# Editing a nanobody against a thioredoxin family protein

Our target is a thioredoxin family protein from Chloroflexota: MHLPPPLFDPEREPVADVRAAFERAILDQKNVLIELGGDWCIWCHRLERFIRSHPELLYLRSFGFVHVKVHVEQDETDNDFIQRLPGFDGIPHFFVYQATGELLHSQDTELLEEGESYNYEKVWTFLATWGHATTGLH

Our starting nanobody, numbered sequentially along its chain, is: QVQLQESGGGLVQPGGSLRLSCAASGSRISDFFFGWYRQAPGKQRELVAAITSGGSTNLADSVKGRFTISRDNAKNTVYLQMNSLKPEDTAVYYCTARPLFSPTPYWGQGTQVTVSS

Modelled complex:
């Protein structure tokens, strides 16, 4: 059976995906946006729908970042990849890294919520603020 | 724990060349990001060159075309080839290494490069 691709593909190897993102980011002079989530998570679907329904936000995400979605199991706590990340309380969660590997920002997406969805200005500000590449290299 | 040891610095005349080496010990470096920083007296430290774990590189505008960064994972070593050296390249050069996801890089002790006639 061929199923549609998940938003957060559990079959992908996250270390390899993140490594490839950093390779692209240094070449393109972008930051890396790591999004932790899962297809089992309703807020992850709400966030993706929200961004895709607002072309300016989708543009900011694509323009400012090399974006990587990483699957997190609902009840798995011993994932080697997750243990290497900075602490976070829930999903979806964003980490923003410089292309050189420095953590710039850790975003709890609860703080971007409004009602049963997201606040446009808060999401816009997050994407615009952190999508500016600041490596100092050209 | 990772230790970085720079070597290859020294006194050189304008137009000359030097090759800096950064030997890493204490861990395999295949997933590490490396950088070379320099600091001249009274100046802020600045990033000169970076190389990703996969070997992609980028260089500061002030050294582009003159410097090259490379890595040899088998020897656990990163290099900075410096050609066409100028007096403004005079500084202490530091090697850095960042493990994937680490917010804090490891730093070498630095090696002095002096470009003077």
């Amino acid at each position: 059976m061929h199923l549609p691709p998940p938003l957060f593909d559990p079959e992908r190897e996250p270390v390899a995906d993140v490594r490839a993102a950093f390779e692209r980011a240094i070449l393109d002079q972008k930051n890396v946006l790591i999004e932790l989530g899962g297809d089992w998570c309703i807020w992850c679907h709400r966030l993706e729908r929200f961004i895709r329904s607002h072309p300016e936000l989708l543009y900011l995400r694509s323009f400012g970042f090399v974006h990587v979605k990483v699957h997190v199991e609902q009840d798995e706590t011993d994932n080697d990849f997750i243990q290497r990340l900075p602490g976070f309380d829930g999903i979806p969660h964003f980490f923003v890294y410089q292309a050189t590997g420095e953590l710039l920002h850790s975003q709890d997406t609860e703080l971007l919520e409004e009602g049963e969805s997201y606040n446009y200005e808060k999401v816009w500000t997050f994407l615009a603020t952190w999508g500016h590449a600041t490596t100092g290299l050209h | 724990q990772v230790q970085l040891q720079e070597s290859g610095g020294g006194l050189v005349q304008p137009g000359g060349s030097l090759r800096l080496s950064c030997a890493a010990s204490g861990s395999r470096i295949s997933d590490f990001f490396f950088g070379w920083y320099r600091q001249a007296p009274g100046k802020q430290r600045e990033l000169v060159a970076a190389i990703t774990s996969g070997g992609s590189t980028n260089l500061a505008d002030s050294v582009k075309g003159r410097f090259t960064i490379s890595r040899d994972n088998a020897k656990n070593t990163v290099y900075l080839q410096m050609n066409s050296l100028k007096p403004e390249d005079t500084a202490v050069y530091y090697c850095t290494a960042r493990p994937l996801f680490s917010p804090t890089p490891y730093w070498g002790q630095g090696t002095q490069v002096t470009v003077s006639s």

The structures here are computed rather than measured, so take every effect on binding as a prediction.

## G54→R

We begin in the binder's CDR2 with G54→R. The glycine uses its backbone to hydrogen-bond to E23, on a target helix.

With arginine in place, predicted binding falls, and the starting design remains our best so far, the incumbent. The mutant has no reliable pose to inspect. A positive charge near a glutamate sounds attractive, but this loop may need glycine's small size or its backbone freedom.

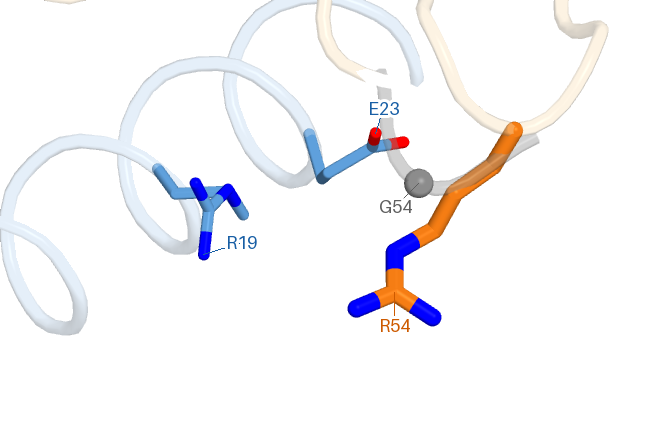
G54→R is shown with the old residue in gray, the new side chain in orange, and target residues R19 and E23 in blue. Only one of the repeated predictions is pictured each time, with dashes for its possible hydrogen bonds; the text follows the consensus of the predictions, so the two can differ.

## G54→T

G54→T replaces the same glycine, the backbone partner of target E23, with a short, branched, polar residue.

Checked in silico, this looks like a downgrade, and we keep the incumbent. No clear binding arrangement emerges. Threonine is much smaller than arginine and uncharged, which suggests that the trouble lies in losing glycine itself.

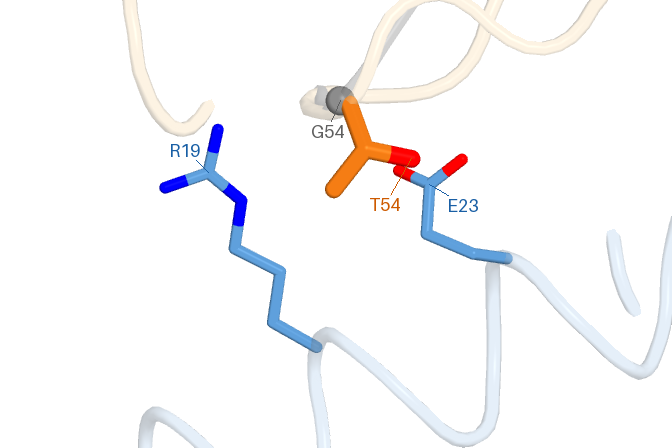
G54→T is laid onto the earlier design's pose, beside target residues R19 and E23.

## G54→Y/L100→G

Now take two edits together. G54→Y puts an aromatic ring on the residue that bonds to target E23, while L100→G removes the CDR3 side chain resting against target F22.

This mutant is predicted to associate with the target less readily than the incumbent, and its placement is uncertain. Tyrosine could disturb CDR2, and glycine could cost CDR3 a hydrophobic contact, but we cannot separate the two effects.

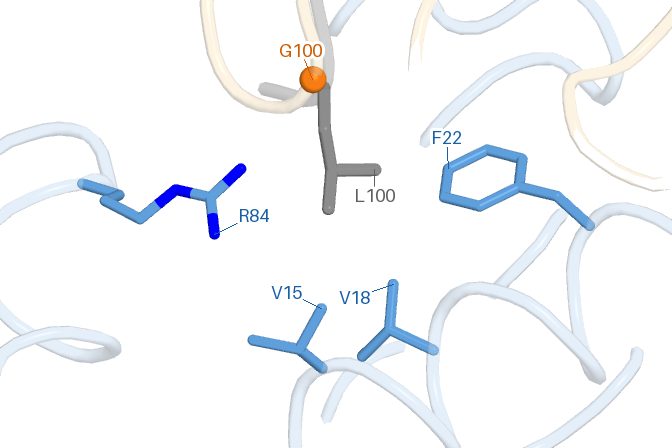
L100→G is overlaid on the earlier design's pose, with target residues V15, V18, F22 and R84.

## L59→H/R98→S

In this pair, L59→H changes a CDR2 residue with no lasting target contact. R98→S shortens a CDR3 arginine that lies against G101 and E102 in a target loop.

In this binder, the pair reduces predicted binding, so neither edit stays. The modelled complex is too uncertain to read. Losing a long, positive side chain beside a glutamate is a plausible cost, though the histidine may also contribute.

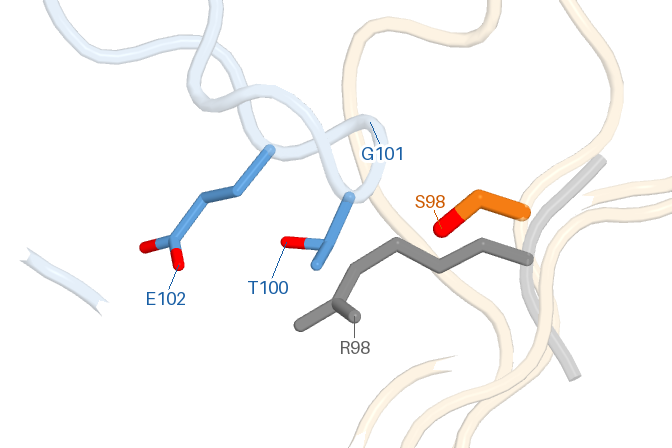
R98→S appears beside target residues T100, G101 and E102.

## S56→G

Back in CDR2, consider S56→G. The serine hydrogen-bonds to target E23 through both its backbone and its side chain, and it touches target L27.

The edit improves predicted binding by a large margin, and this mutant becomes the incumbent. G56 keeps only the backbone bond. Elsewhere, binder F33 gains contact with target G101, and binder T52 stops packing against E23. Why would giving up contacts help? They don't explain the gain on their own, but glycine may let the loop settle with less strain.

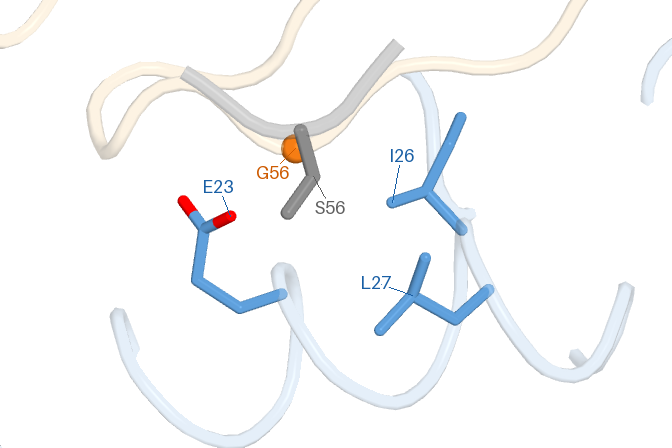
S56→G is shown with target residues E23, I26 and L27.

## R98→Y/S102→Q

Carrying G56 forward, we turn to R98→Y/S102→Q in CDR3. The arginine lies along target G101 and E102, while the serine only grazes G101.

For this mutant, predicted affinity is far lower than the incumbent's, and we get no dependable picture of the complex. Arginine's removal is again a suspect, but again it comes with another edit, and the longer glutamine could crowd the same target loop.

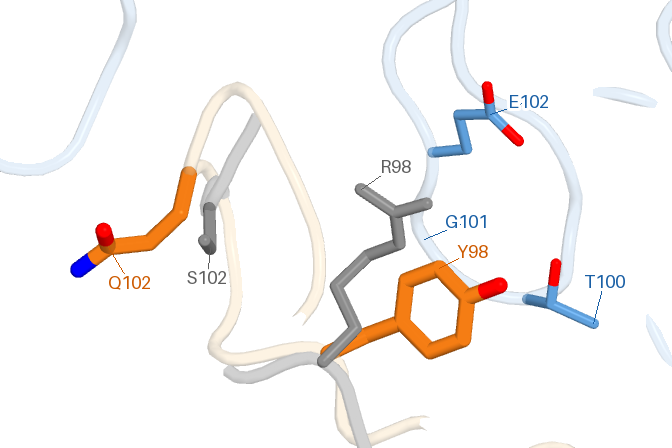
R98→Y/S102→Q is shown with target residues T100, G101 and E102.

## N58→T/T104→V

Next comes N58→T/T104→V. In CDR2, N58 hydrogen-bonds to the backbone of target I26 and touches both I26 and target L137. In CDR3, T104 makes no consistent contact with the target.

With both edits in place, predicted binding rises, and both join the incumbent. T58 loses the hydrogen bond but still touches I26 and L137, V104 has no steady partner either, and binder A50 now meets target T100. Threonine's methyl group may suit this hydrophobic patch, or valine may help shape CDR3. We cannot credit either edit alone.

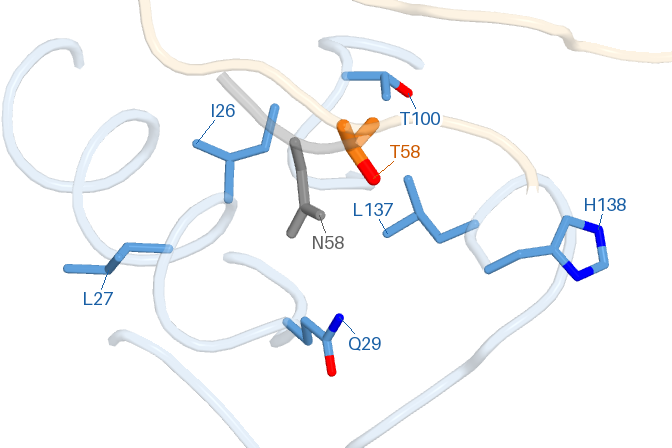
N58→T is shown with target residues I26, L27, Q29, T100, L137 and H138.

## F34→L

F34→L exchanges an aromatic ring in CDR1 for a smaller hydrophobic side chain. The phenylalanine has no sustained contact with the target.

In the computed comparison this looks like an upgrade, so L34 enters the incumbent alongside G56, T58 and V104. Leucine makes no steady contact either, but target R19 gains a hydrogen bond from the backbone of binder D31 and packing from binder L100. The effect is probably indirect: repacking within the nanobody may adjust how its loops meet the target.

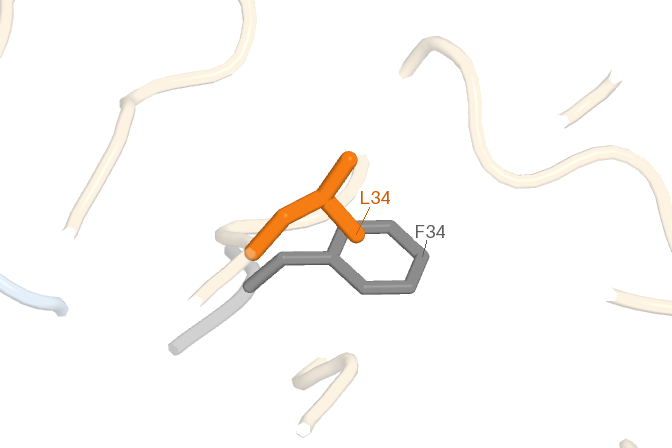
F34→L is shown with no target residue near enough to draw.

## R98→N

R98→N changes the binder's arginine alone, putting a short, neutral amide where it meets target G101 and E102.

We expect this mutant to associate far less readily than the incumbent. It finds no convincing pose, but this time the loss belongs to position 98. Polarity alone seems insufficient, and arginine's reach, its charge or both probably matter.

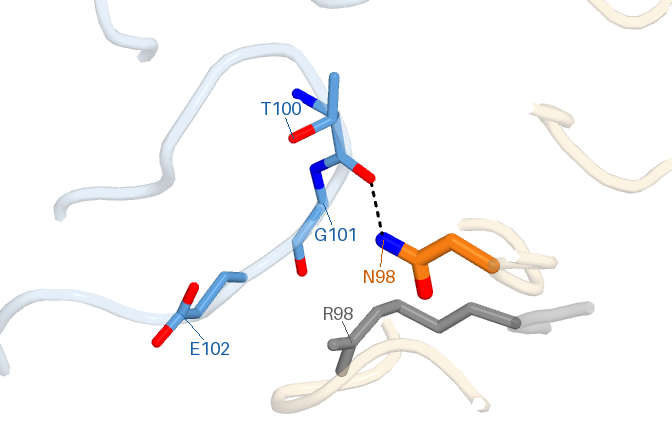
R98→N appears with target residues T100, G101 and E102.

## G54→V

G54→V brings a branched hydrophobic residue to CDR2, where the glycine backbone still bonds to target E23.

In this binder, valine sharply reduces predicted binding and leaves the docking unresolved. Charged, polar and hydrophobic replacements have now each fared worse than glycine. That points to a limit on space or backbone shape, whatever the side chain's chemistry.

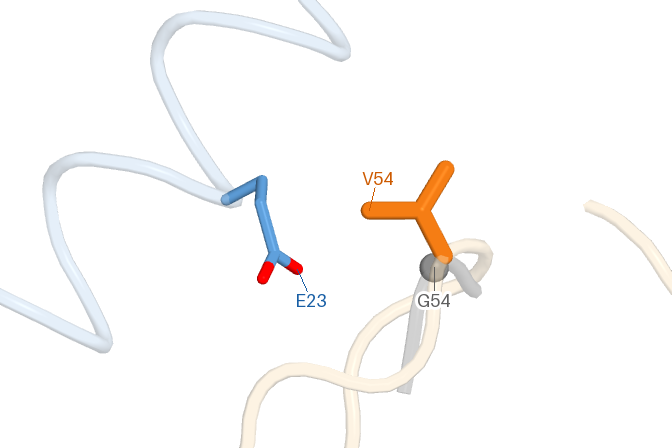
G54→V is shown beside target residue E23.

## F101→Y

Consider F101→Y, which adds a hydroxyl to a CDR3 ring. The phenylalanine sits among target V18, I34, F81, R84, L85 and Y97, a largely hydrophobic pocket.

The edit is predicted to worsen binding greatly, and the incumbent stands. Without a trustworthy pose we can only infer why. The pocket may have no room for the hydroxyl, or no partner to repay the cost of taking it out of water.

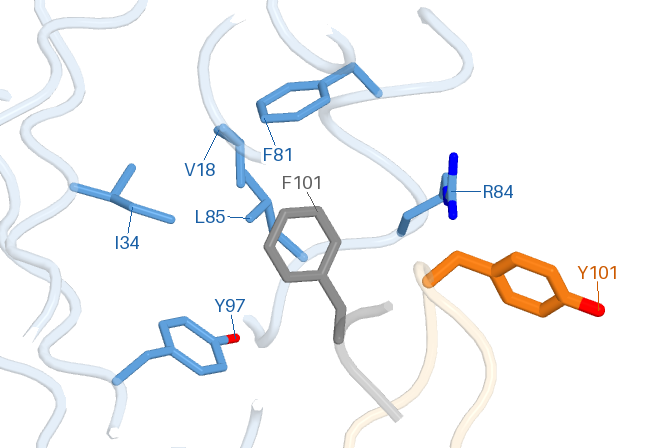
F101→Y is laid onto the earlier design's pose, among target residues V18, I34, F81, R84, L85 and Y97.

## F101→S

F101→S goes the other way in size, replacing the ring in that same target pocket with a small polar side chain.

Against the incumbent, this mutant's computed affinity is far lower, and no well-defined complex results. Serine would presumably leave most of the pocket empty, giving up the hydrophobic surface that phenylalanine buries.

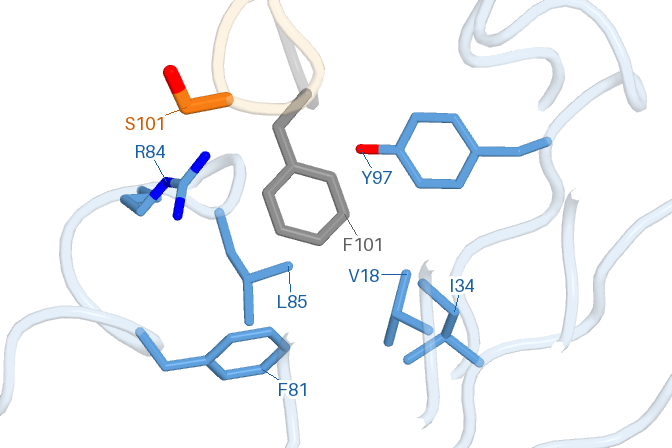
F101→S is overlaid on the earlier design's pose, with target residues V18, I34, F81, R84, L85 and Y97.

## F33→L/T52→S

F33→L/T52→S makes two binder side chains smaller. F33 in CDR1 rests against target F22, T100 and G101. T52 in CDR2 hydrogen-bonds to target E23 and, in this incumbent, touches both E23 and I26.

With the pair in place, predicted binding falls steeply. L33 touches target I26 and T100 but misses F22 and G101, while S52 keeps only its packing against E23. Binder R98 gains a hydrogen bond to the backbone of target T100, but binder A50 loses that residue, and target R19 loses the D31 backbone bond and the L100 contact. The fit appears to loosen, though we cannot say which edit matters more.

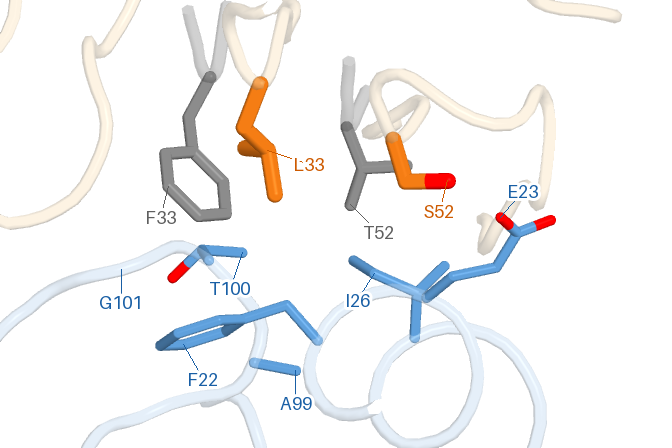
F33→L/T52→S is shown with target residues F22, E23, I26, A99, T100 and G101.

## F33→D

F33→D changes the CDR1 ring alone, offering a carboxylate to its target neighbours F22, T100 and G101.

Checked computationally, this looks like a major downgrade, with no pose we can rely on. Aspartate is costly to bury and has no broad nonpolar face, so this spot probably needs the hydrophobic cover that phenylalanine provides.

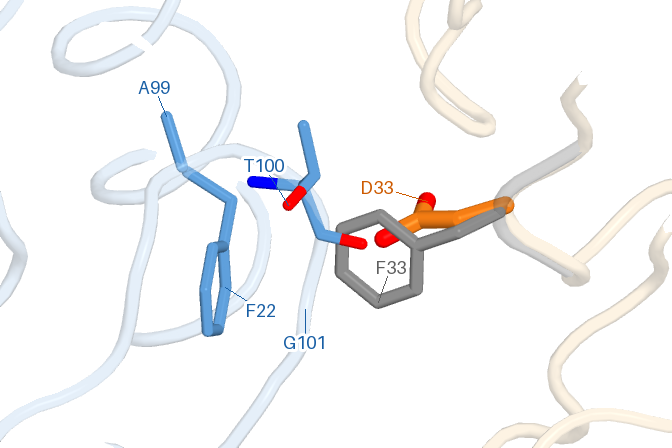
F33→D is laid onto the earlier design's pose, beside target residues F22, A99, T100 and G101.

## R98→Y

Now R98→Y comes on its own, with binder S102 unchanged. The arginine it replaces lies against target G101 and E102.

The mutant is predicted to engage the target far less readily than the incumbent, and its position remains unclear. So tyrosine is costly here even without the glutamine edit. Neither a small amide nor a large ring stands in for arginine, which fits a need for a long, flexible, positive side chain near E102.

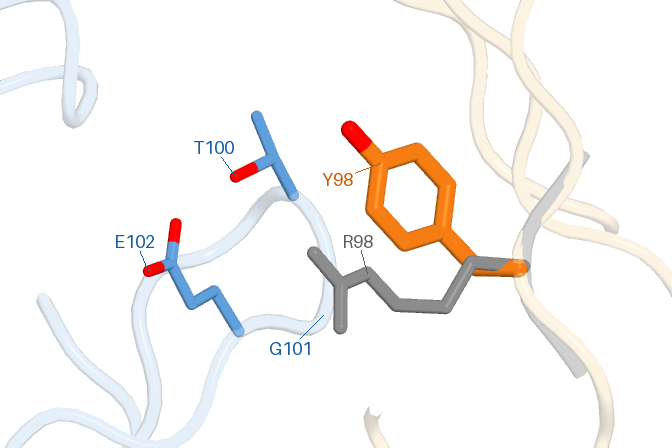
R98→Y is overlaid on the earlier design's pose, with target residues T100, G101 and E102.

## T52→W

T52→W places a large indole in CDR2, where threonine hydrogen-bonds to target E23 and nestles against E23 and I26.

In this binder, tryptophan greatly reduces predicted binding. It does make contacts, touching target F22, E23 and I26 and hydrogen-bonding to the backbone of target A99. But E23 loses its hydrogen bonds from both position 52 and the binder's G54 backbone, and binder A50 comes away from target T100. The bulky ring probably displaces the loop, and its new contacts seem not to cover that cost.

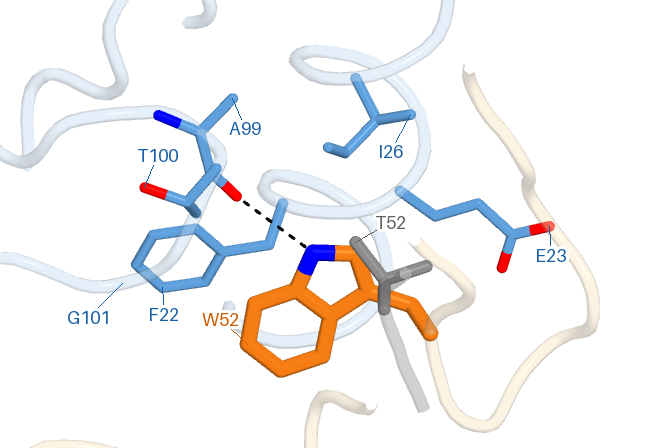
T52→W is shown with target residues F22, E23, I26, A99, T100 and G101.

## F101→I

Consider F101→I, which offers a branched hydrophobic side chain in place of the ring held by target V18, I34, F81, R84, L85 and Y97.

This edit is expected to make binding much worse. Isoleucine still touches F81, R84, L85 and Y97, and adds a backbone hydrogen bond to Y97, but it misses V18 and I34. Binder L100 picks up target V18 and binder P103 meets target L103, while target R19 loses the D31 backbone bond and the L100 contact. Together with tyrosine and serine, this suggests a pocket that needs phenylalanine's shape as well as its nonpolar character.

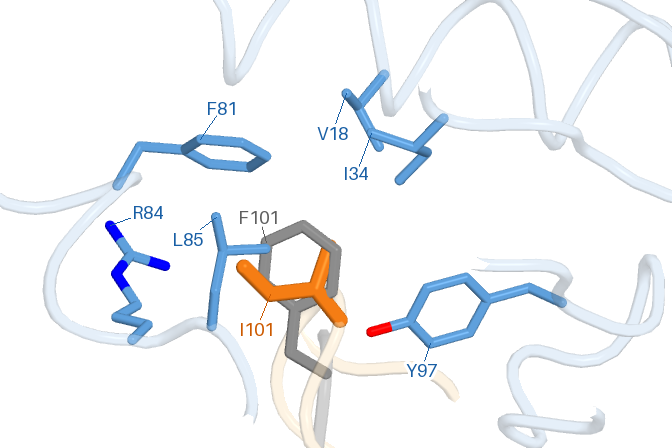
F101→I is shown among target residues V18, I34, F81, R84, L85 and Y97.

## L100→R

L100→R puts a long, charged side chain in CDR3, where leucine leans against target R19 and F22.

Its predicted affinity is far below the incumbent's, and the complex cannot be modelled with confidence. Arginine probably spoils a hydrophobic contact while bringing a positive charge close to the target's own R19.

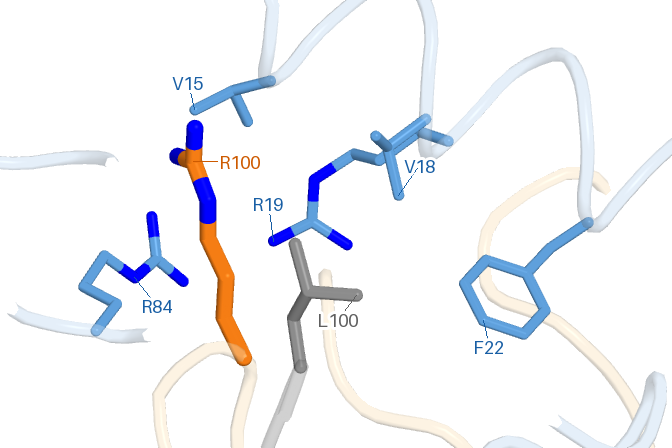
L100→R is laid onto the earlier design's pose, with target residues V15, V18, R19, F22 and R84.

## F34→L/S56→G/N58→T/T104→V

Our best design overall carries F34→L/S56→G/N58→T/T104→V. It is predicted to bind far better than the start, and its interface is modelled with confidence.

Its sequence is: QVQLQESGGGLVQPGGSLRLSCAASGSRISDFFLGWYRQAPGKQRELVAAITSGGGTTLADSVKGRFTISRDNAKNTVYLQMNSLKPEDTAVYYCTARPLFSPVPYWGQGTQVTVSS

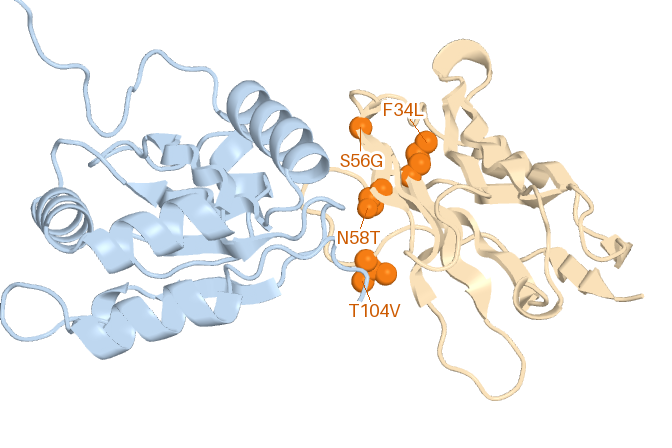
The whole final complex shows the target in pale blue and the binder in pale orange, with the side chains that differ from the start as orange spheres.

So what does this target want? In CDR3, the predictions favor phenylalanine at 101 for the hydrophobic pocket, leucine at 100 against target R19 and F22, and arginine at 98 along target G101 and E102. In CDR1, they favor the F33 ring spanning target F22, T100 and G101, with D31 meeting target R19 and leucine at 34 apparently helping indirectly.

In CDR2, they favor small residues around target E23: threonine at 52 for a side-chain hydrogen bond, and glycines at 54 and 56 for backbone bonds. Binder T58 touches target I26, though its benefit is seen only together with V104. Binder A50 and framework L47 complete the interface against target T100 and L137, respectively.

The predictions argue against adding a side chain at binder position 54, bulk at 52, a negative charge at 33 or a positive one at 100. They also favor leaving R98 and F101 as they are, since at 101 even a single added hydroxyl carries a large predicted cost.